Side-chain replacements in a nanobody modelled against a TF-B3 domain-containing protein

The target is a TF-B3 domain-containing protein from Acereae, represented by a sequence that may be a single domain of it: METIFSKQLSDTDVNQRLAIPSEKLDQIAPLSLGQEKRIAVIDDNEHPWNFRLSTRNEGNYLKPVISGKEWRQFVKERGLHKGHKITFYRETIENNEVRFRIGIELVEFVLFGAPMRPAA

The starting binder is a nanobody (VHH) of 126 residues: QVQLQESGGGLVMTGGSLRLSCAVSGRTSSISAVAWFRQAPGKEREFVSGMNWLLGSTYSADSVKDRFTISRDKTKNTVYLQMNSLKPEDTAVYYCAASDVYLPRVSRRESAYDYWGQGTQVTVSS

Co-folded model of the target and the binder:
């Protein structure tokens, strides 16, 4: 299983749309400007999602995002907040099929000098 | 919605060739994959060949990869299956299938395809 990218979620990622690093777009789908595709993504609970991947022009760059109803539902169901870390994976399985996966990692933080882990 | 219509099936001699067509209509801009499946009498439906619609890349089952070629005409929204060096074991109903969900490599599994044609019979005689 190969990591495509990881990021710490921003308020925009949680409340509107997930920004994807532009240089990683082709590892997911080589979309041209203005294109969109539904992509099948499996979460760490083995739940399948069909996220909307699209591109926007912002200056001289394509700005790929994941957005739409299923992204918002994923955020809601998993209780995602600013600061949580997500990782997007590419997996090659039997018969050379490719799957995308998304994982969630909670950010470790310190309370009163001792490490504390938030609930999942 | 997407509609698929196969054509070009028929009777052909062993060693012969046949070209199947799959006309794709409806919301064709949402199509991300098209594939051919086949079902011989008494057998489960099996993957034959498929195409990533965005990239145009193709993949075929090992049993046919040297004899069958999937291609497309984007201006007509039509996918083809060129079948060469046909054998009696290629006798089957051939189905065209499509998905509007993108994967870098098309799936060989029936469950990945939500849209199906009615099928066209191919019979290879000895």
């Amino acid at each position: 299983m190969e990591t495509i990218f990881s990021k710490q979620l921003s308020d925009t990622d949680v409340n509107q749309r997930l920004a994807i690093p532009s240089e990683k777009l082709d590892q997911i789908a080589p979309l041209s400007l203005g294109q969109e595709k539904r992509i099948a993504v499996i979460d760490d609970n083995e739940h399948p999602w069909n996220f909307r991947l699209s591109t926007r022009n912002e200056g001289n760059y394509l700005k790929p995002v994941i957005s739409g109803k299923e992204w918002r539902q994923f955020v809601k169901e998993r209780g995602l907040h600013k600061g949580h870390k997500i990782t997007f994976y590419r997996e090659t399985i039997e018969n050379n099929e490719v799957r995308f996966r998304i994982g969630i990692e909670l950010v470790e933080f310190v309370l009163f000098g001792a490490p504390m882990r938030p609930a999942a | 919605q997407v509609q698929l219509q196969e054509s070009g099936g028929g009777l052909v001699m062993t060693g012969g060739s046949l070209r199947l067509s799959c006309a794709v209509s409806g919301r064709t801009s949402s199509i991300s994959a098209v594939a051919w499946f086949r079902q011989a009498p008494g057998k489960e439906r099996e993957f034959v060949s498929g195409m990533n619609w965005l990239l145009g890349s193709t993949y075929s089952a090992d049993s046919v990869k040297d004899r069958f070629t999937i291609s497309r005409d984007k201006t007509k929204n039509t996918v083809y299956l060129q079948m060469n060096s046909l054998k009696p074991e290629d006798t089957a109903v051939y189905y065209c299938a499509a998905s509007d969900v993108y994967l870098p490599r098309v799936s060989r599994r029936e469950s990945a395809y939500d849209y199906w044609g009615q099928g066209t019979q191919v019979t290879v005689s000895s």

The site consists mainly of target strands, including K37 to A40 and E97 to F100, beside a loop carrying A29 and P30. Numbering runs sequentially along each chain and follows no antibody scheme. All structures and binding outcomes described here are computed predictions, not measurements.

The nanobody's third complementarity-determining region (CDR3) supplies most of the starting interface. Its D100 forms a salt bridge with target R38, V101 lies against target I39 and A40, and Y102 rests on target A29 and I39 while pairing its backbone with that of R38. Binder P104 meets target R90, V98 and F100, and binder R105, S107, R108 and R109 reach the target stretch from N95 to E97. In CDR1, I31 makes a backbone hydrogen bond to target K37, and in CDR2, L54 and L55 cover target P30. Each mutant is built from and compared with the baseline, the best design up to that point.

The replacement Y102F lowers computed binding. Phenylalanine keeps the ring that lies on target A29 and I39 and removes only the hydroxyl, yet the mutant cannot be placed reliably on the target. The starting contacts do not explain this sensitivity, and tyrosine stays.

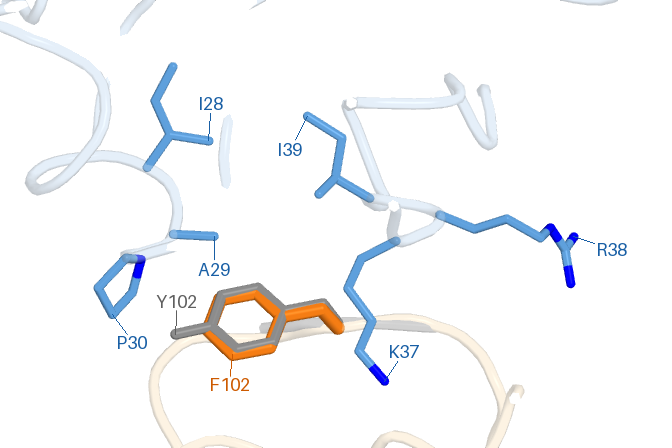
Binder replacement Y102F near target A29, R38 and I39, with the old side chain in gray, the new one in orange and target residues in blue. Dashes in these pictures mark polar contacts in a single prediction; the text counts only contacts that most of the models share.

S107L is expected to hurt binding. The binder's serine forms a hydrogen bond with target E97, which a leucine side chain cannot reproduce. No dependable pose emerges, so a mismatch between leucine and the carboxylate is only an inference. The baseline is unchanged.

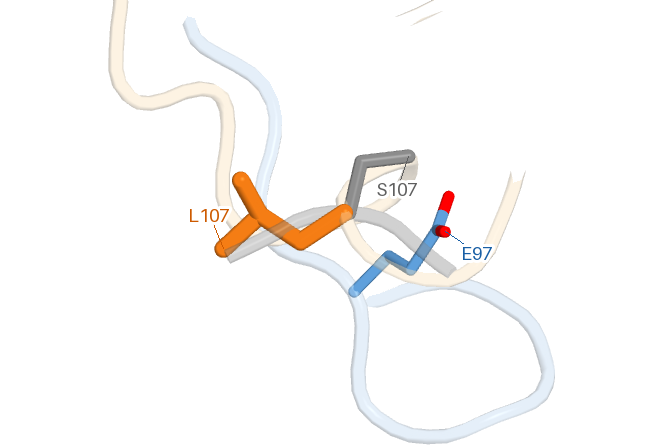
S107L beside target E97, with the mutant laid onto the earlier design's pose.

With R105Y, predicted affinity is lower, and arginine is retained. Binder R105 lies against target N96 and donates a hydrogen bond to its backbone. A rigid phenol may be unable to reach that partner in the same way, although the mutant's position is too uncertain to show what tyrosine does instead.

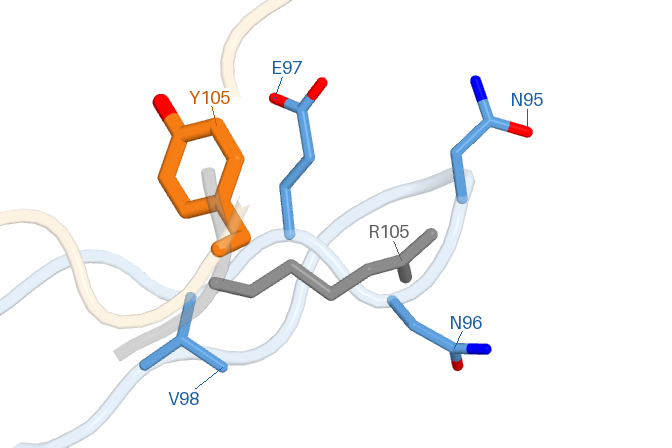
R105Y with target N95, N96, E97 and V98.

D100L sends computed binding sharply down and is set aside. Leucine removes the negative charge through which binder D100 pairs with target R38, and the complex no longer has a trustworthy arrangement. The salt bridge probably helps anchor CDR3 to this target strand.

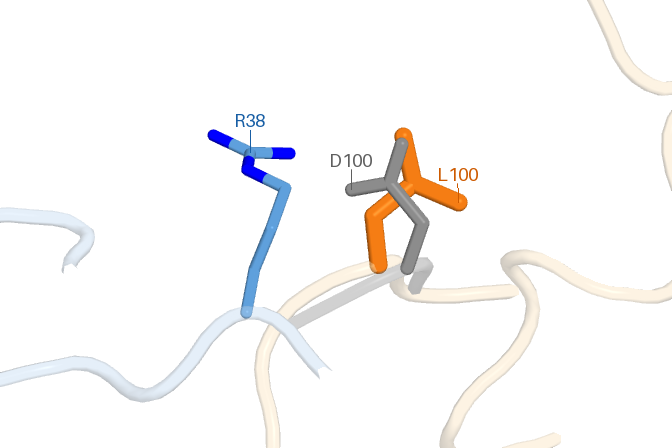
D100L beside target R38, with the mutant superimposed on the earlier design's pose.

With L103R/R105F, computed binding goes up. Binder L103 only grazes target A40 and V98, whereas R103 settles against A40. At binder position 105, phenylalanine gives up the contacts with target N96 and lies on E97. Elsewhere, binder V101 gains contact with target N50 and Y102 adds a backbone hydrogen bond to target A40, while binder R109 loses its salt bridge to target E97. Fuller backbone pairing may outweigh the lost polar contacts, but neither replacement can be credited alone. The double mutant becomes the baseline.

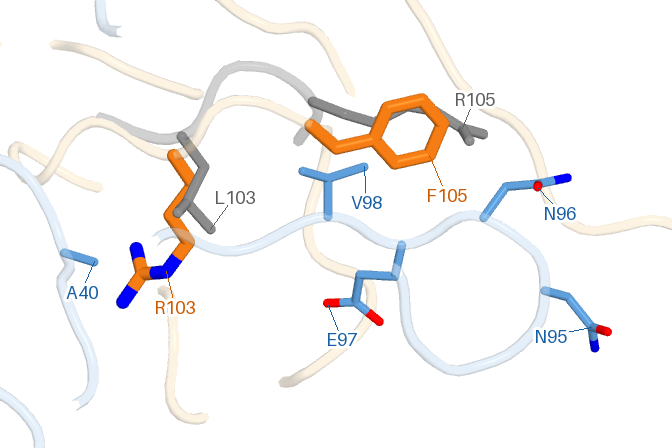
L103R/R105F with target A40 and the stretch from N95 to V98.

R108P is expected to help binding and is carried forward. In the current baseline, binder R108 only brushes target E94 and E97, and proline has similarly marginal contact with E97. The difference appears next door, where binder R109 regains its salt bridge to target E97, though it also comes near the like charge of target R99. Proline restricts backbone rotation, so it may act by steadying a suitable loop shape.

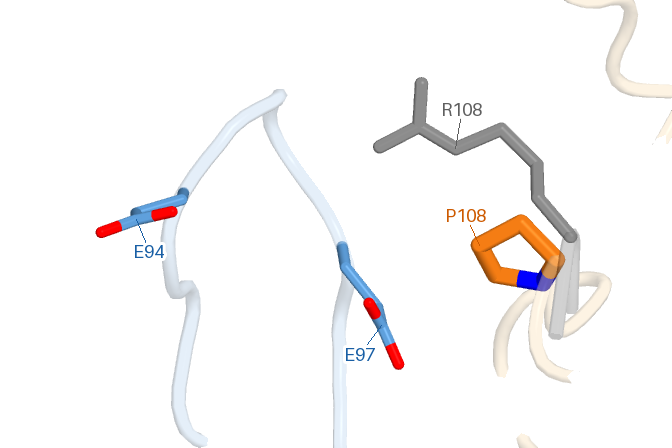
R108P with target E94 and E97.

Predicted affinity is lower for F105Y, so phenylalanine remains. Binder F105 touches target N96, E97 and V98 in this baseline. Tyrosine keeps the E97 and V98 contacts but leaves N96, and neighbouring binder P104 loses its packing against target R99. The added hydroxyl, which needs room and a polar partner, may displace this part of the loop.

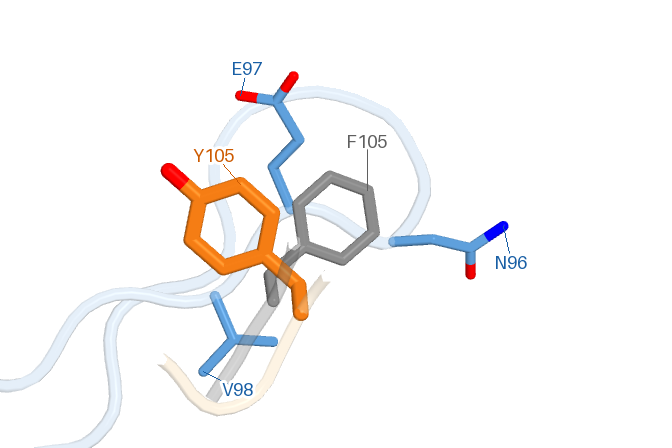
F105Y with target N96, E97 and V98.

R103T causes a large fall in computed binding and is not adopted. Where binder R103 rests on target A40, threonine makes no persistent contact. The backbone hydrogen bond between binder Y102 and target A40 also disappears, as does the packing of binder P104 on target R99. Binder R109 moves away from that same R99, but easing the repulsion evidently does not compensate. A long side chain at 103 seems to support the adjacent backbone pairing in a way that short, branched threonine cannot.

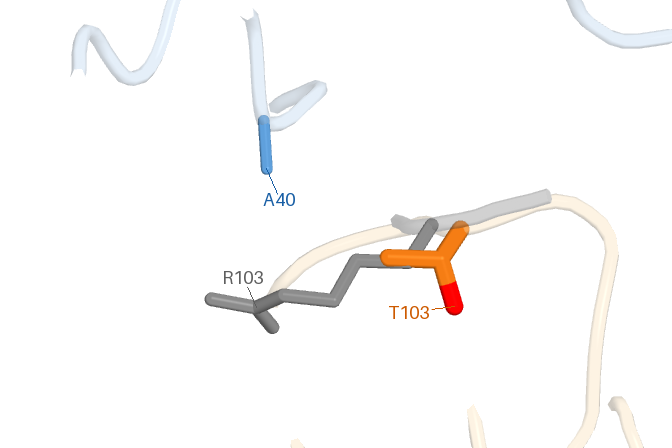
R103T beside target A40.

Y102E is expected to hurt. Glutamate preserves the backbone hydrogen bonds to target R38 and A40 and still touches I39, but it loses the tyrosine's contacts with target A29 and F100. Farther along, binder P108 and R109 come to lie on target E97 as F105 leaves it. A carboxylate is probably a poor substitute for a ring on this nonpolar patch, even with the backbone pairing intact. The baseline keeps tyrosine.

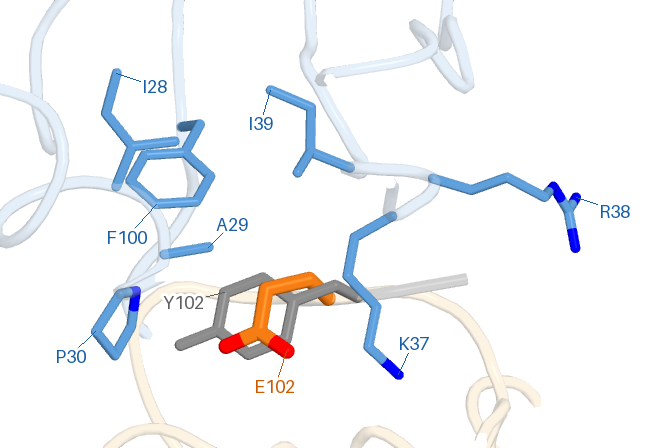
Y102E among target A29, R38, I39 and F100.

Y102F/F105V leaves predicted affinity about the same, and the baseline stands. Binder F102 reproduces the tyrosine's packing and backbone hydrogen bonds. The smaller V105 retains target V98 while giving up N96 and E97, and binder R109 is no longer close to target R99. Nonpolar contact with V98 may be sufficient at position 105, although opposing effects of the two replacements cannot be excluded.

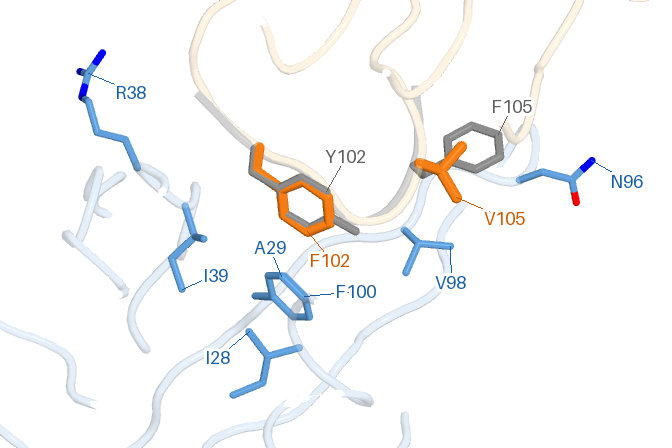
Y102F/F105V with target A29, I39, N96, V98 and F100.

Computed binding drops steeply for I31D/P104W, and neither replacement is kept. In the baseline, binder I31 makes its backbone hydrogen bond to target K37, and P104 fits against target V98, R99 and F100. The mutant has no reliable bound arrangement. Either the new charge in CDR1 or the exchange of a compact proline for a bulky indole could be responsible.

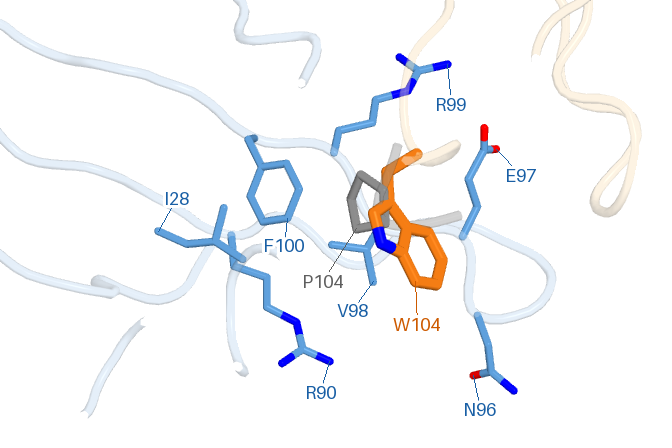
P104W with target R90, V98, R99 and F100.

S32R gives a much lower predicted affinity and is discarded. Binder S32, in CDR1, forms a hydrogen bond with target K37 in the baseline. Arginine would bring a long, positively charged side chain next to that lysine. Crowding and repulsion are both plausible causes, but the mutant's placement is too doubtful to distinguish them.

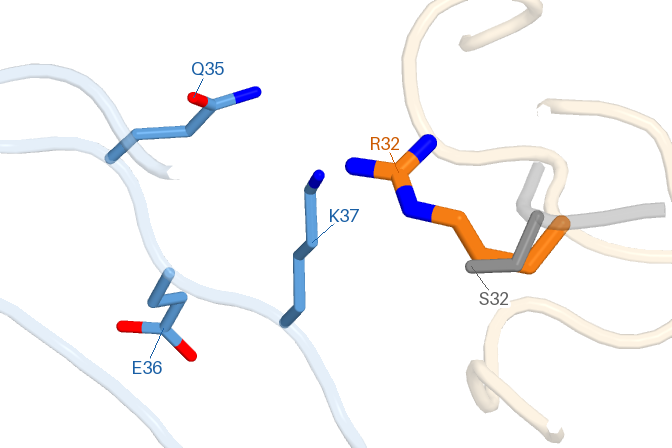
S32R with target Q35, E36 and K37.

For R109W, computed binding is essentially unchanged, and arginine stays in the baseline. Binder R109 is attracted to target E97 but also sits near the positive charge of target R99. Tryptophan has neither charge interaction and only skims E97. The loss of an attraction and a repulsion may roughly cancel.

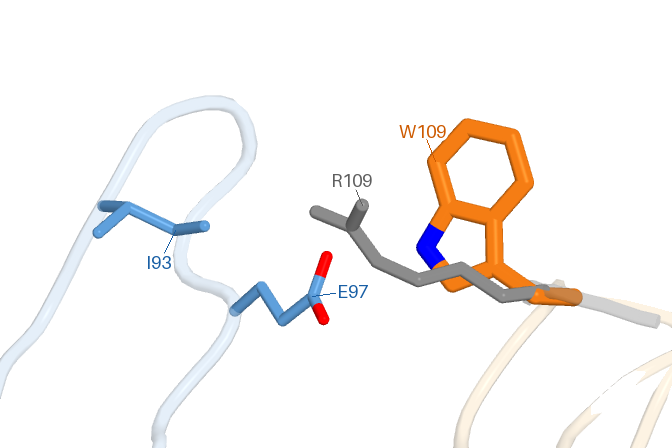
R109W with target I93 and E97.

Predicted affinity is higher with A112D, which joins the baseline. Neither alanine nor aspartate at this binder position has a lasting contact with the target. Elsewhere, binder S29 gains a backbone hydrogen bond to target K37 and L54 reaches target A29, while binder V101 loses its packing on target I39. An indirect effect on the shape of CDR3 is possible, but the contacts give no direct explanation.

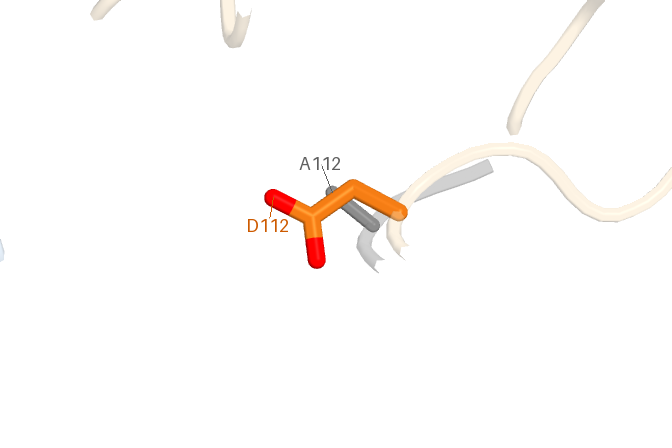
A112D in the binder, with no target residue close enough to be drawn.

Y102F/F105Y brings computed binding down and is not retained. Binder F102 keeps the contacts of Y102, and Y105 adds a hydrogen bond to target E97 while still lying on E97 and V98. However, binder L54 loses target A29, and P104 loses target R99. The latter loss also accompanies F105Y alone, which suggests that the hydroxyl at 105 costs more in nearby packing than its hydrogen bond returns.

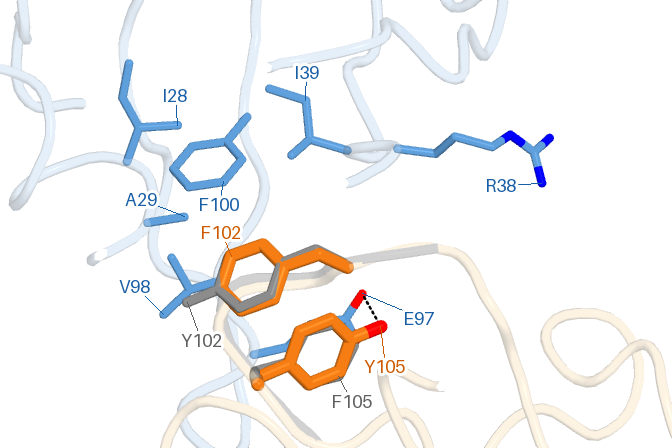
Y102F/F105Y with target A29, I39, E97, V98 and F100.

Y102W/R109Q is expected to hurt binding severely, so the baseline holds. Binder W102 keeps the backbone pairing and the contacts with target A29 and I39. It adds target P30 and a hydrogen bond to the backbone of target I28, but leaves target F100. Binder Q109 has no stable contact in place of the salt bridge, and binder L54 and P104 lose target A29 and R99, respectively. Since R109W tolerates loss of the salt bridge, a poor fit of the larger ring at 102 is a reasonable suspicion, though this pair does not isolate it.

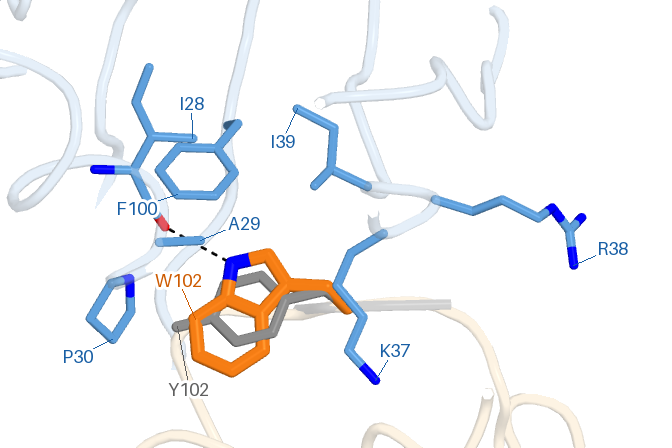
Y102W among target I28, A29, P30, I39 and F100.

Y102F alone, on the present baseline, makes no appreciable difference to predicted affinity and is not carried forward. Phenylalanine maintains the packing on target A29, I39 and F100 and the backbone hydrogen bonds with target R38 and A40. This points to F105Y as the harmful member of Y102F/F105Y. It also contrasts with Y102F in the starting design, perhaps because the more fully paired loop can now do without the hydroxyl.

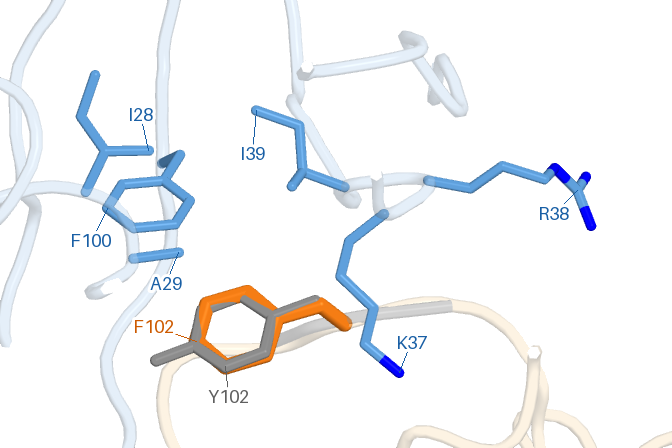
Y102F among target A29, R38, I39 and F100.

The best design overall is L103R/R105F/R108P/A112D, which has a confidently modelled interface and a far higher predicted affinity than the starting nanobody. Its sequence is: QVQLQESGGGLVMTGGSLRLSCAVSGRTSSISAVAWFRQAPGKEREFVSGMNWLLGSTYSADSVKDRFTISRDKTKNTVYLQMNSLKPEDTAVYYCAASDVYRPFVSPRESDYDYWGQGTQVTVSS

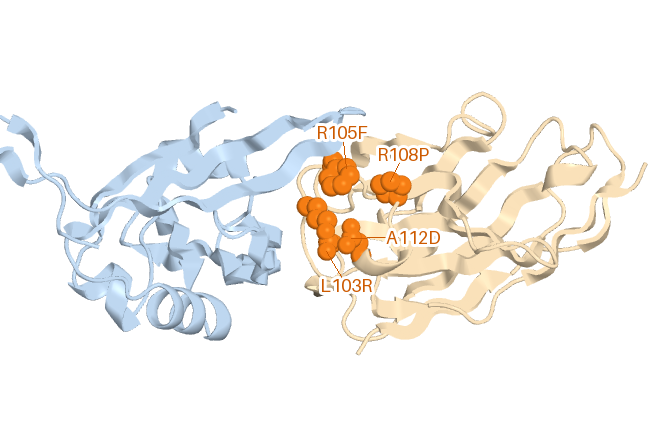
The whole final complex, with the target in pale blue, the binder in pale orange and the side chains of L103R/R105F/R108P/A112D as orange spheres.

The predictions favor a binder whose CDR3 pairs its backbone with target R38 and A40, with binder positions 100 to 105 carrying the interface. They favor aspartate at 100 opposite target R38, and a tyrosine-sized ring at 102 over target A29, I39 and F100, where phenylalanine serves only in the improved loop. At 103 they favor a long arginine that reaches target A40, and at 105 a nonpolar side chain against target V98. Binder V101 and P104 provide compact packing, although neither is tested alone. Around this core, CDR1 holds target K37, with a small serine at 32, and the CDR2 leucines cover target A29 and P30. Proline at binder position 108 and aspartate at 112 are expected to help with little or no direct contact, while the salt bridge from 109 appears dispensable.

The binder replacements that the predictions disfavor are leucine at 100, glutamate at 102, threonine at 103, tyrosine at 105, arginine at 32 and, in the starting loop, leucine at 107. Aspartate at 31, tryptophan at 102 or 104 and glutamine at 109 also warrant caution, although each appears only within a pair that greatly lowers computed binding.